# A nanobody interface on UPF0102 protein A2218_11480

An aromatic phenylalanine, the very last residue of the target sequence, marked the site studied here. The target was UPF0102 protein A2218_11480 from unclassified Elusimicrobiota, possibly a single domain of it, and the binder was a 118-residue nanobody. All structures and effects on binding came from prediction, so they are plausible estimates rather than measurements.

Target sequence: MSSSDLGRLAEDKAAEYLKTLGYKILDLRWGCPLGELDIVASEGGTMVFVEVRSRSSSSYGFPSETVTKKKQAKVIKAALSYLKAKNLKPEELRFDVIGFTGGAGEPEHIINAFEAGGYTF

Starting nanobody: QVQLVEYGGGSVQAGGYLRLSCVASGSTFNLVIMGWYRQAPGKERELVASIILDFMTSYADSVKGRFTISRDNAKNTVYLQMNSLKPEDTAVYYCAAVLLYDLEIKYWGQGTQVTVSS

Predicted starting complex, target first:
Amino acid sequence: MSSSDLGRLAEDKAAEYLKTLGYKILDLRWGCPLGELDIVASEGGTMVFVEVRSRSSSSYGFPSETVTKKKQAKVIKAALSYLKAKNLKPEELRFDVIGFTGGAGEPEHIINAFEAGGYTF
Amino acid sequence: QVQLVEYGGGSVQAGGYLRLSCVASGSTFNLVIMGWYRQAPGKERELVASIILDFMTSYADSVKGRFTISRDNAKNTVYLQMNSLKPEDTAVYYCAAVLLYDLEIKYWGQGTQVTVSS
């Protein structure tokens, strides 16, 4: 199984998990020249951009720091491109991380894992 | 690559109003965030209001309900409507903008003086 197949599997599992929590899935694997979005979802009036990560073995505390500042910037650029392309004007934006450790367990869902710090004035 | 020019500053009495505008020129297609900062003498520059794209606005607590930011993409212009002005609003007001290409770099205008007399 290729690394891209494993990534798609993780993203699909994360999307199903979010549906069990009542999120509406709007898009999967949306891309633009500036970056990629794993999952675009909504929870109430909040548009939620979810980065999916998986690890086979790592230190305890799968933290938001595994999403580097450089990756955060790409996700933020892609999110703003998405809103522009879809002509969407959500009330709020949120960036979450869902991580899988060791395969079959419950995912770790970090709500509001990073902010669009590059444009917080 | 992007130039920002502020207009509309001046002197008014407390309780008055002013409307600032900031015209962007150059490579403006990808301006994603625009906003207003202010700096009073001897103080640090502080964020007053910001707008993401043309709809998601944010305000400093000190100006909420009195100031309104808006953006006209056709004119590449952002506005700050300043109502119920107080002497504490006296400052140089600066326009700022961020391009989608590099969210870490802010472009700045030269500033426009706003003076509110009691």

Residues were numbered sequentially along each chain, without an antibody numbering scheme. Initially, binder Ile33, Tyr37, Leu47, Ser50, Val98 and Lys106 surrounded the target's terminal Phe121. The binder's CDR2 loop reached target Leu83 and the stretch from Lys89 to Leu93, while CDR3 met Leu34 and the helix bearing Lys77 and Leu80. A script chose the mutations, all in the binder. Each variant was built on and compared with the working design, the best one so far.

## CDR2, the Lys89 loop and their surroundings

The first variant was I33M/G35L/F55Q/K106V. Ile33 and Lys106 had packed against target Phe121, Gly35 had grazed it, and Phe55 had rested on target Lys89 and Pro90. Predicted binding was much weaker, and no reliable pose emerged. Three changes around Phe121 may have spoiled its fit, although the loss of the Phe55 ring could also have contributed.

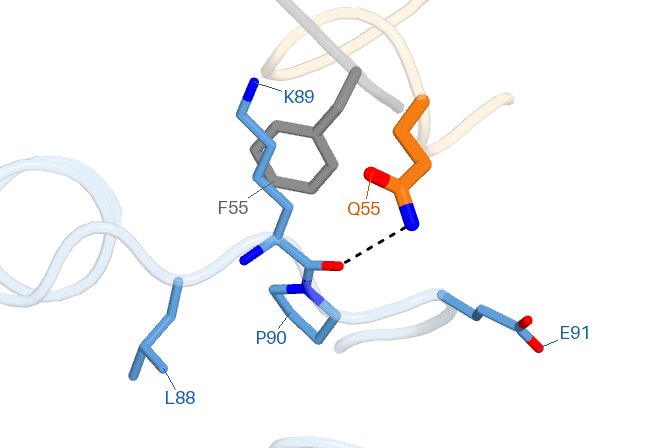
F55Q beside target Lys89 and Pro90, with the old side chain gray, the new one orange and target residues blue. In every panel, a dashed line is a polar contact in that particular model; the discussion ignores those that don't recur across predictions.

In F29W/N30D/D54Y/Y101Q, the outgoing Phe29 had a backbone hydrogen bond to target Lys84, which Asn30 brushed. Asp54 had a salt bridge to target Lys89, and Tyr101 contacted target Leu34 and, through a backbone hydrogen bond, Lys77. The variant was about level by the score and was not adopted. Trp29 kept the backbone bond, Tyr54 packed on Lys89, and Gln101 only skimmed Lys77. The salt bridge therefore seemed replaceable in this setting.

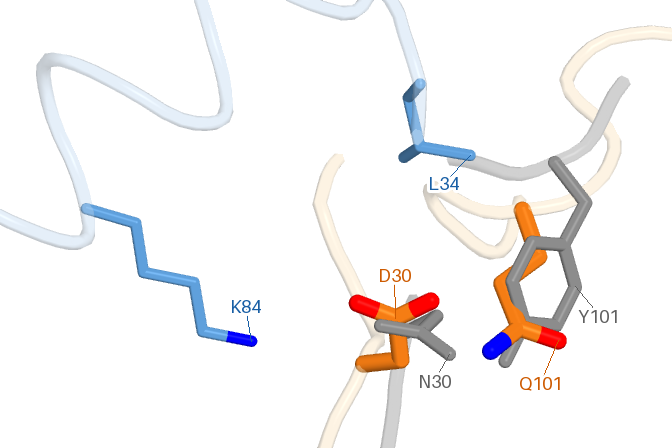
Y101Q and N30D with target Leu34 and Lys84.

F55W/L103N enlarged the ring lying on target Lys89 and Pro90 and replaced a leucine that packed on target Ile76 and Lys77. It underperformed in silico. With no dependable pose, neither mutation could be singled out.

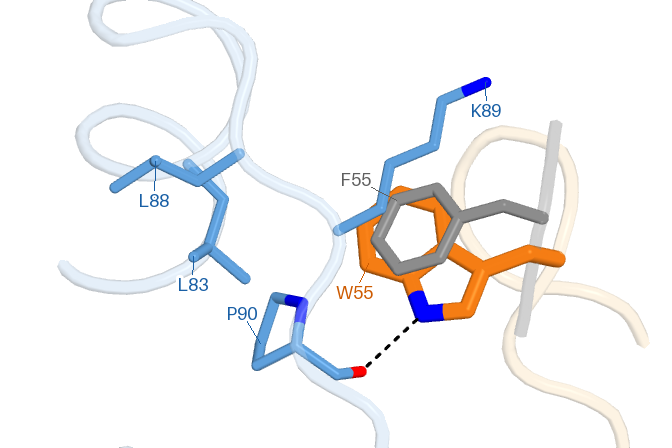
F55W near target Leu83, Leu88, Lys89 and Pro90.

D54T/M56W altered the salt-bridge partner of target Lys89 and a methionine lying against target Glu92 and Leu93. Predicted binding was weaker, and the binder could not be placed with confidence. Since losing Asp54 had been tolerated earlier, the bulk of Trp56 was a plausible suspect.

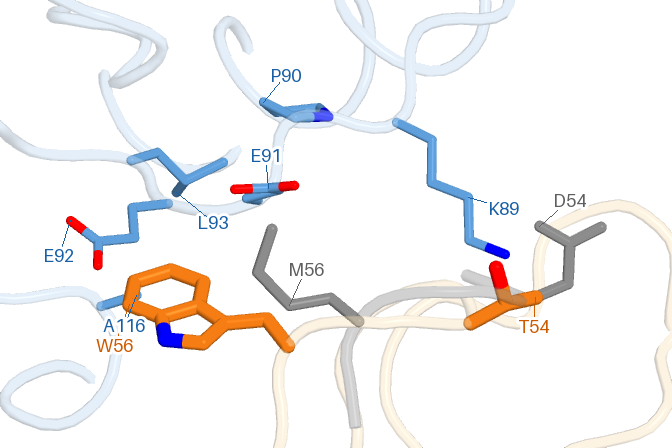
M56W and D54T along target Lys89 to Leu93, with Ala116.

D54Q/L103N again exchanged Asp54, paired with target Lys89, and Leu103, packed on target Ile76 and Lys77. It was inferior by the score, with an uncertain pose. Giving up a charge pair and a nonpolar contact together may have been too costly for the starting design.

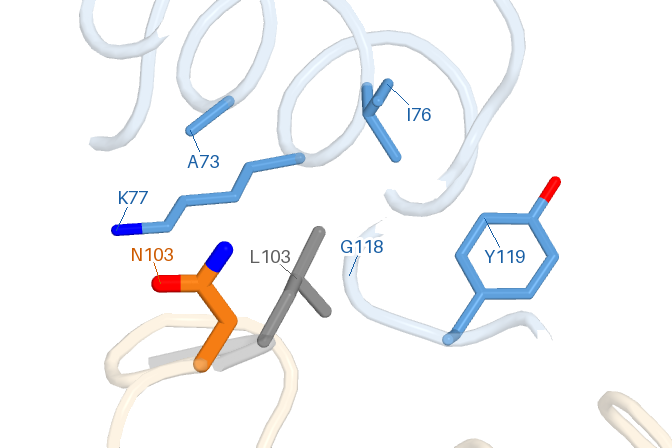
L103N laid onto the earlier design's pose, near target Ile76, Lys77 and Tyr119.

F55W/V98D combined the larger ring over target Lys89 and Pro90 with an acid in place of Val98, which had touched target Phe121. Predicted binding was stronger, and this became the working design. Trp55 kept the loop contacts. Asp98 still packed on Phe121 while adding a salt bridge to target Lys77 and a hydrogen bond to Tyr119. Binder Ile33 and Ile52 gained contact with target Leu80, although Phe29 lost its backbone bond. A carboxylate with two polar partners offered a likely explanation, but V98D was never tested alone.

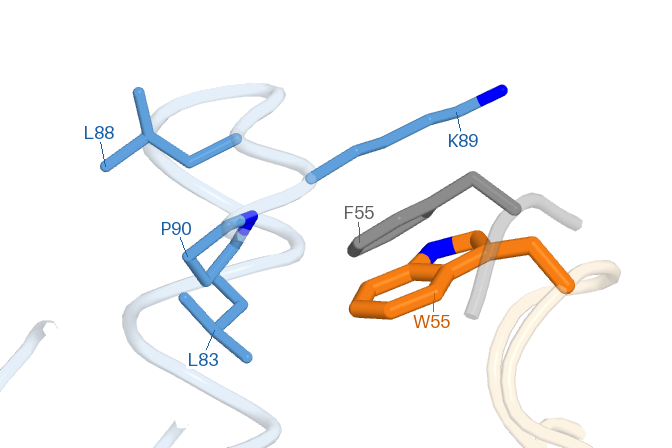
F55W against target Lys89 and Pro90, with Leu83 and Leu88.

F29S/S58N involved Phe29, now only grazing target Lys84, and Ser58, which had no steady partner. Predicted binding was essentially unchanged, and the working design stayed. Ser29 and Asn58 made only marginal contact with target Lys84 and Gly117, respectively, suggesting that both positions were peripheral at this stage.

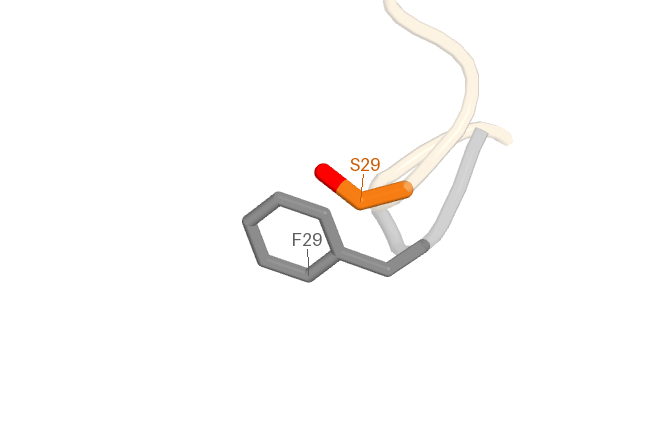
F29S, with no target residue close enough to be drawn.

G35W/L53V/W55Y/L99I changed the glycine beside target Phe121, Leu53 on target Leu83 and Lys84, Trp55 on the Lys89 loop, and Leu99, which had a backbone hydrogen bond to target Lys77. The variant underperformed badly in silico and yielded no trustworthy pose. As with leucine earlier, a large residue at binder position 35 may have crowded Phe121.

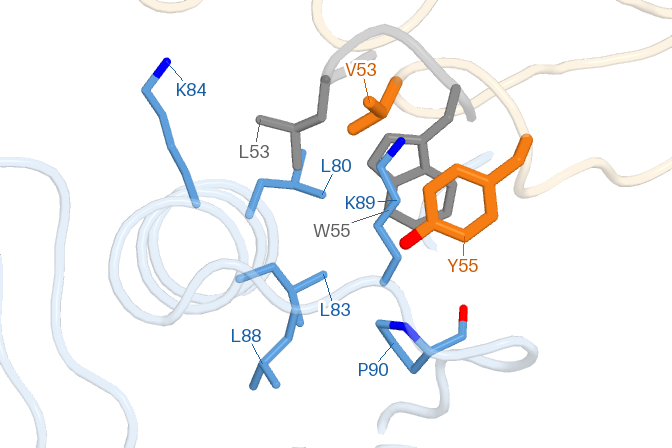
W55Y and L53V near target Leu80, Leu83, Lys84, Lys89 and Pro90.

## The Leu80 helix and the Phe121 tail

In S50I/L53F/M56I/L103N, Ser50 had lightly touched target Phe121, Leu53 had packed on target Leu83 and Lys84, Met56 on Leu93, and Leu103 on Ala73, Lys74 and Lys77. The variant was superior by the score, and all four mutations were carried forward. Ile50 packed on Phe121, Phe53 covered Leu80 and Leu83, Ile56 retained Leu93, and Asn103 hydrogen-bonded to Lys77. Fuller coverage of nonpolar surface probably helped. L103N had appeared in two weaker variants, so its effect either depended on context or was outweighed here.

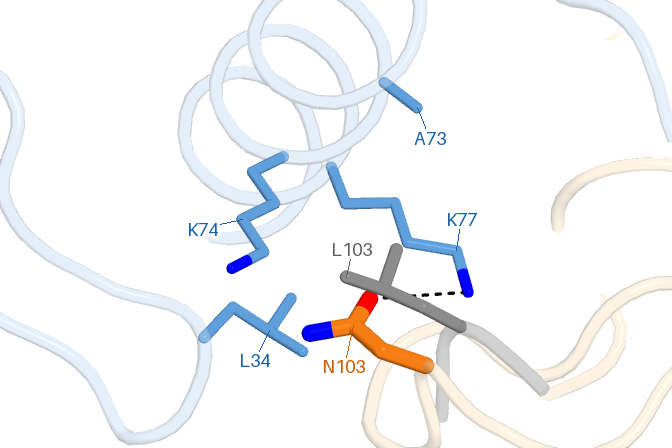
L103N among target Leu34, Ala73, Lys74 and Lys77.

I33K/I56K put lysines at two positions, where Ile33 had contacted target Lys77, Leu80, Tyr119 and Phe121, and Ile56 had contacted Leu93. Predicted binding became far weaker, with no credible pose. Positive charges presumably suited neither nonpolar patch, especially near the target's own Lys77.

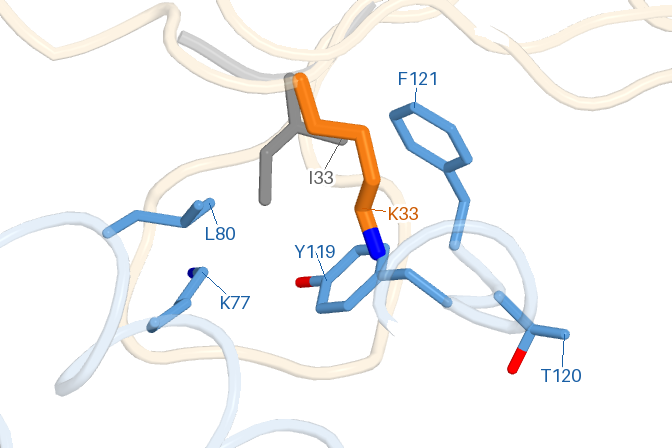
I33K laid onto the earlier design's pose, near target Lys77, Leu80, Tyr119 and Phe121.

G35P/A96G modified two small residues by target Phe121, with Gly35 at the edge of contact and Ala96 packed against it. The result was inferior by the score. Neither replacement held a steady contact, and binder Ile33 and Ile50 also lost Phe121. Removing a methyl group and constraining the backbone with proline may have distorted the pocket.

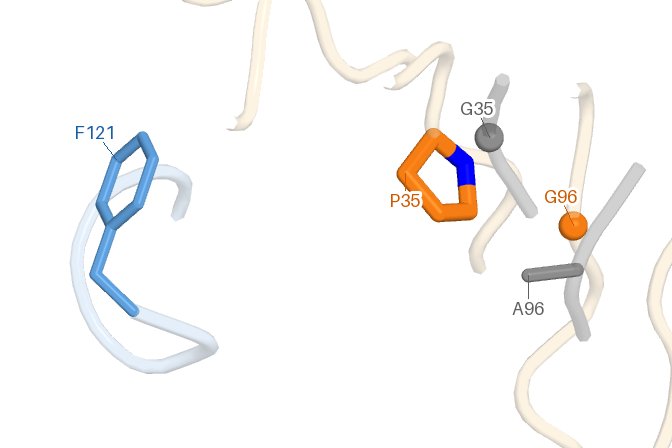
A96G and G35P beside target Phe121.

F29I/F53H replaced phenylalanines that packed on target Lys84 and on Leu80 and Leu83, respectively. It underperformed by a wide margin in silico. Ile29 had no steady partner, and His53 only brushed Leu80. Because serine had been tolerated at position 29, albeit in an earlier design, the smaller, more polar ring over the two leucines seemed the likelier cause.

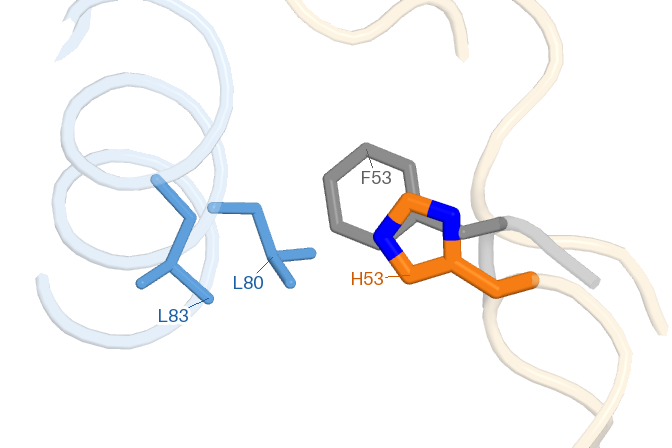
F53H with target Leu80 and Leu83.

The next variant was F29W/I33V/M34F/I56F. Phe29 had lain on target Lys84, Ile33 had spanned the helix and tail, binder Met34 had skimmed target Phe121, and Ile56 had met target Leu93. Predicted binding was much weaker. Val33 kept Tyr119 and Phe121 but no longer reached Lys77 or Leu80, and Trp29 lost steady contact. Phe56 added target Ala116, while binder Ile52 lost it and Phe53 lost Leu83. Shortening residue 33 and enlarging residue 56 may both have loosened the fit against the helix.

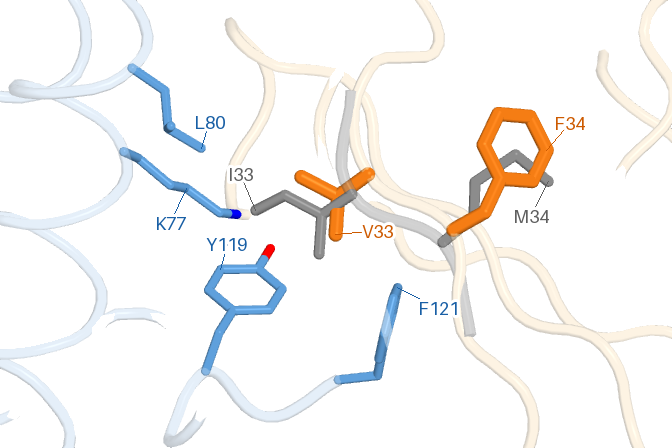
I33V and M34F near target Lys77, Leu80, Tyr119 and Phe121.

I52Y/S58V exchanged Ile52, packed on target Leu80 and Ala116, and Ser58, now hydrogen-bonded to the target Gly117 backbone. It performed comparably in silico and was not kept. Tyr52 additionally reached target Ile76 and bonded to the Ala116 backbone, while Val58 packed on Ala116 and Gly117. These gains may have been offset by losing the serine's bond and another between binder Tyr37 and the Phe121 backbone.

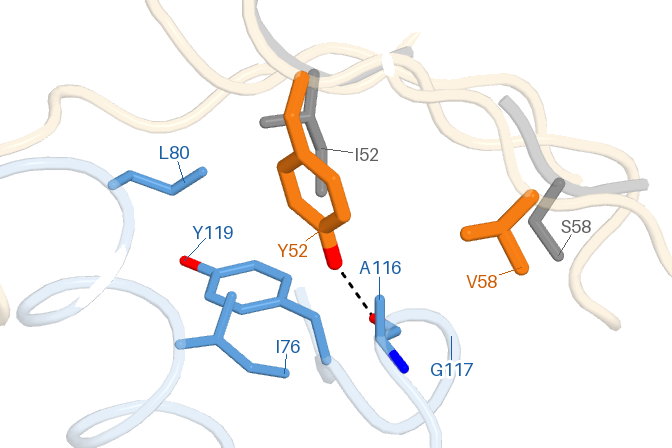
I52Y and S58V with target Ile76, Leu80, Ala116, Gly117 and Tyr119.

I33K/Y101S revisited the isoleucine between target Leu80 and Phe121 and removed a tyrosine resting on target Leu34 and Ser81. By the score it was far inferior. Lys33 packed on Tyr119 and Phe121 and bonded to the Tyr119 backbone, but lost Lys77 and Leu80. Ser101 had a backbone bond to Lys77, and binder Ile50 lost Phe121. New polar contacts apparently did not compensate for the lost packing.

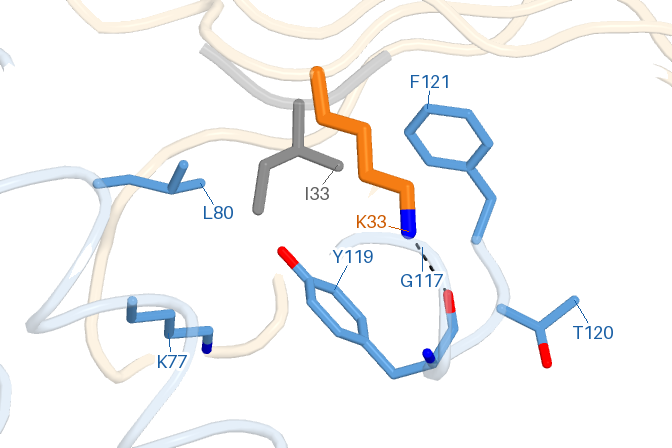
I33K near target Lys77, Leu80, Tyr119 and Phe121.

## CDR3 near Lys77 and CDR1 near Lys84

L99D/Y101N changed Leu99, linked to target Lys77 by a backbone hydrogen bond, and Tyr101, packed on target Leu34 and Ser81. It outperformed the working design in silico and replaced it. Asp99 kept the backbone bond, and Asn101 only grazed Leu34. Binder Asn103 moved its hydrogen bond from Lys77 to the Leu34 backbone, Asp98 packed on Lys77, and Ile50 reached Tyr119. Extra negative charge near a lysine-rich helix may have helped, although Asp99 formed no salt bridge and the contacts did not clearly explain the gain.

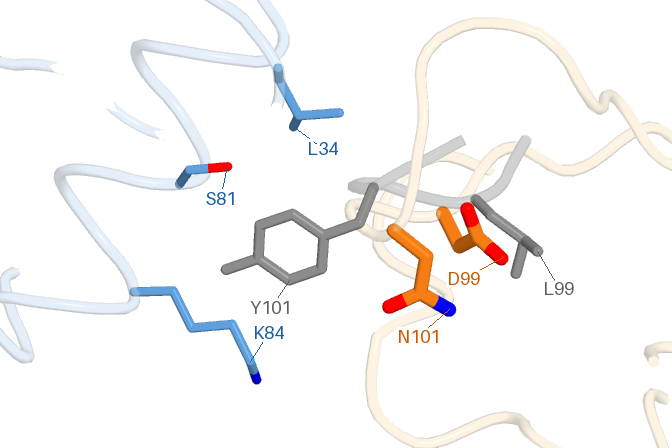
Y101N and L99D near target Leu34, Ser81 and Lys84.

In I33L/S58L/N101D/N103K, Ile33 had packed on target Leu80, Tyr119 and Phe121, and Ser58 on Gly117. Asn101 had brushed target Leu34, to whose backbone Asn103 was bonded. Predicted binding was markedly weaker. Leu33 retained only Tyr119, Leu58 shifted to Ala116, Asp101 stayed marginal, and Lys103 had no steady partner. Binder Ile50 also lost Tyr119 and Phe121, suggesting that even an isomer of isoleucine might disturb this cluster, though the other mutations could share responsibility.

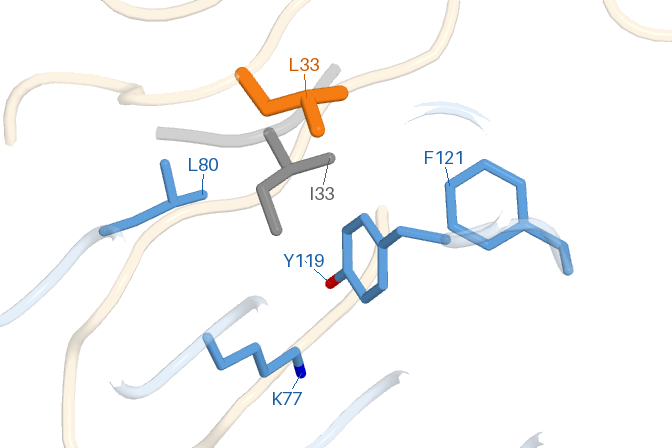
I33L with target Lys77, Leu80, Tyr119 and Phe121.

F29L/I52L/F53W/D54N altered Phe29 on target Lys84, Ile52 on Leu80 and Ala116, Phe53 on Leu80 and Leu83, and Asp54, by then only loosely touching Lys89. The variant was greatly inferior by the score. Leu52 preserved its contacts, Leu29 barely reached Lys84, and Asn54 had no steady partner. Trp53 left both leucines for Lys84, so its larger ring probably fitted that patch poorly.

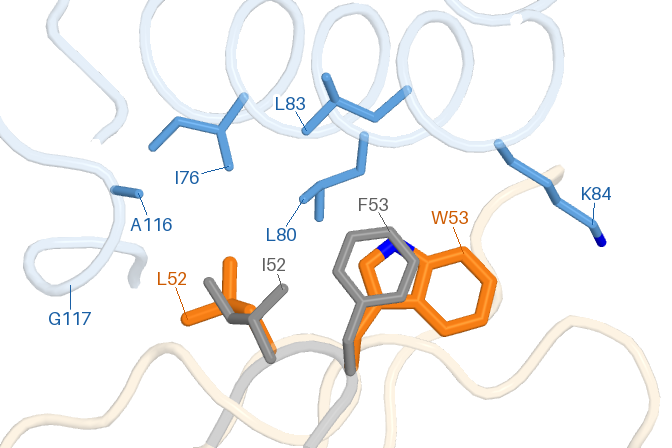
F53W and I52L near target Leu80, Leu83, Lys84 and Ala116.

F29I/V32L replaced Phe29, packed on target Lys84, and Val32, lightly touching target Leu80. It underperformed severely in silico. Both new residues merely skimmed Lys84, while binder Leu100 lost Leu80 and Asn103 lost its packing on target Leu34. A change in CDR1 may have displaced CDR3, but these modest local changes did not fully account for so large a loss.

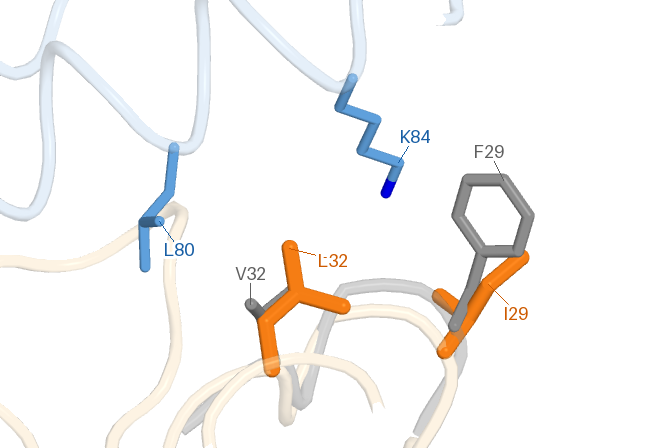
F29I and V32L beside target Leu80 and Lys84.

## The whole interface

The best design overall carried S50I/L53F/W55 from F55W, together with M56I/V98D/L99D/Y101N/L103N. Its predicted binding was far stronger than that of the starting nanobody, and its interface was modelled with moderate confidence.

Final sequence: QVQLVEYGGGSVQAGGYLRLSCVASGSTFNLVIMGWYRQAPGKERELVAIIIFDWITSYADSVKGRFTISRDNAKNTVYLQMNSLKPEDTAVYYCAADDLNDNEIKYWGQGTQVTVSS

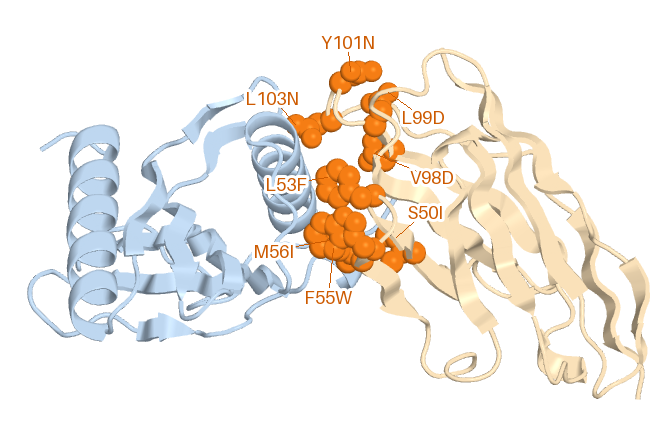
The final complex, with the target pale blue, the binder pale orange and side chains that differ from the start as orange spheres.

Because mutations always came in groups, the preferences at individual positions remained inferences. The predictions favored a close, largely nonpolar enclosure for target Phe121, formed by binder Ile33, Tyr37, Ile50, Ala96 and Trp108, with glycine left at position 35. Ile33 also linked this tail to target Leu80, and every variant replacing it was much weaker in predicted binding. Target Leu80 and Leu83 were best covered by Phe53, with Ile52 and Leu100 adding to the packing on Leu80. Binder Trp55 and Ile56 suited the Lys89 to Leu93 stretch.

On the polar side, the predictions favored an acidic CDR3 around target Lys77. Binder Asp98 paired with that lysine and hydrogen-bonded to Tyr119, Asp99 and Asp102 contributed backbone bonds, and Asn103 bonded to the target Leu34 backbone. Binder positions 54, 58 and 101 tolerated some substitutions, as did position 29 in earlier designs. The computed results argued against lysine at binder positions 33, 56 or 103, bulk or proline at 35, large rings at 56, and histidine or tryptophan in place of Phe53.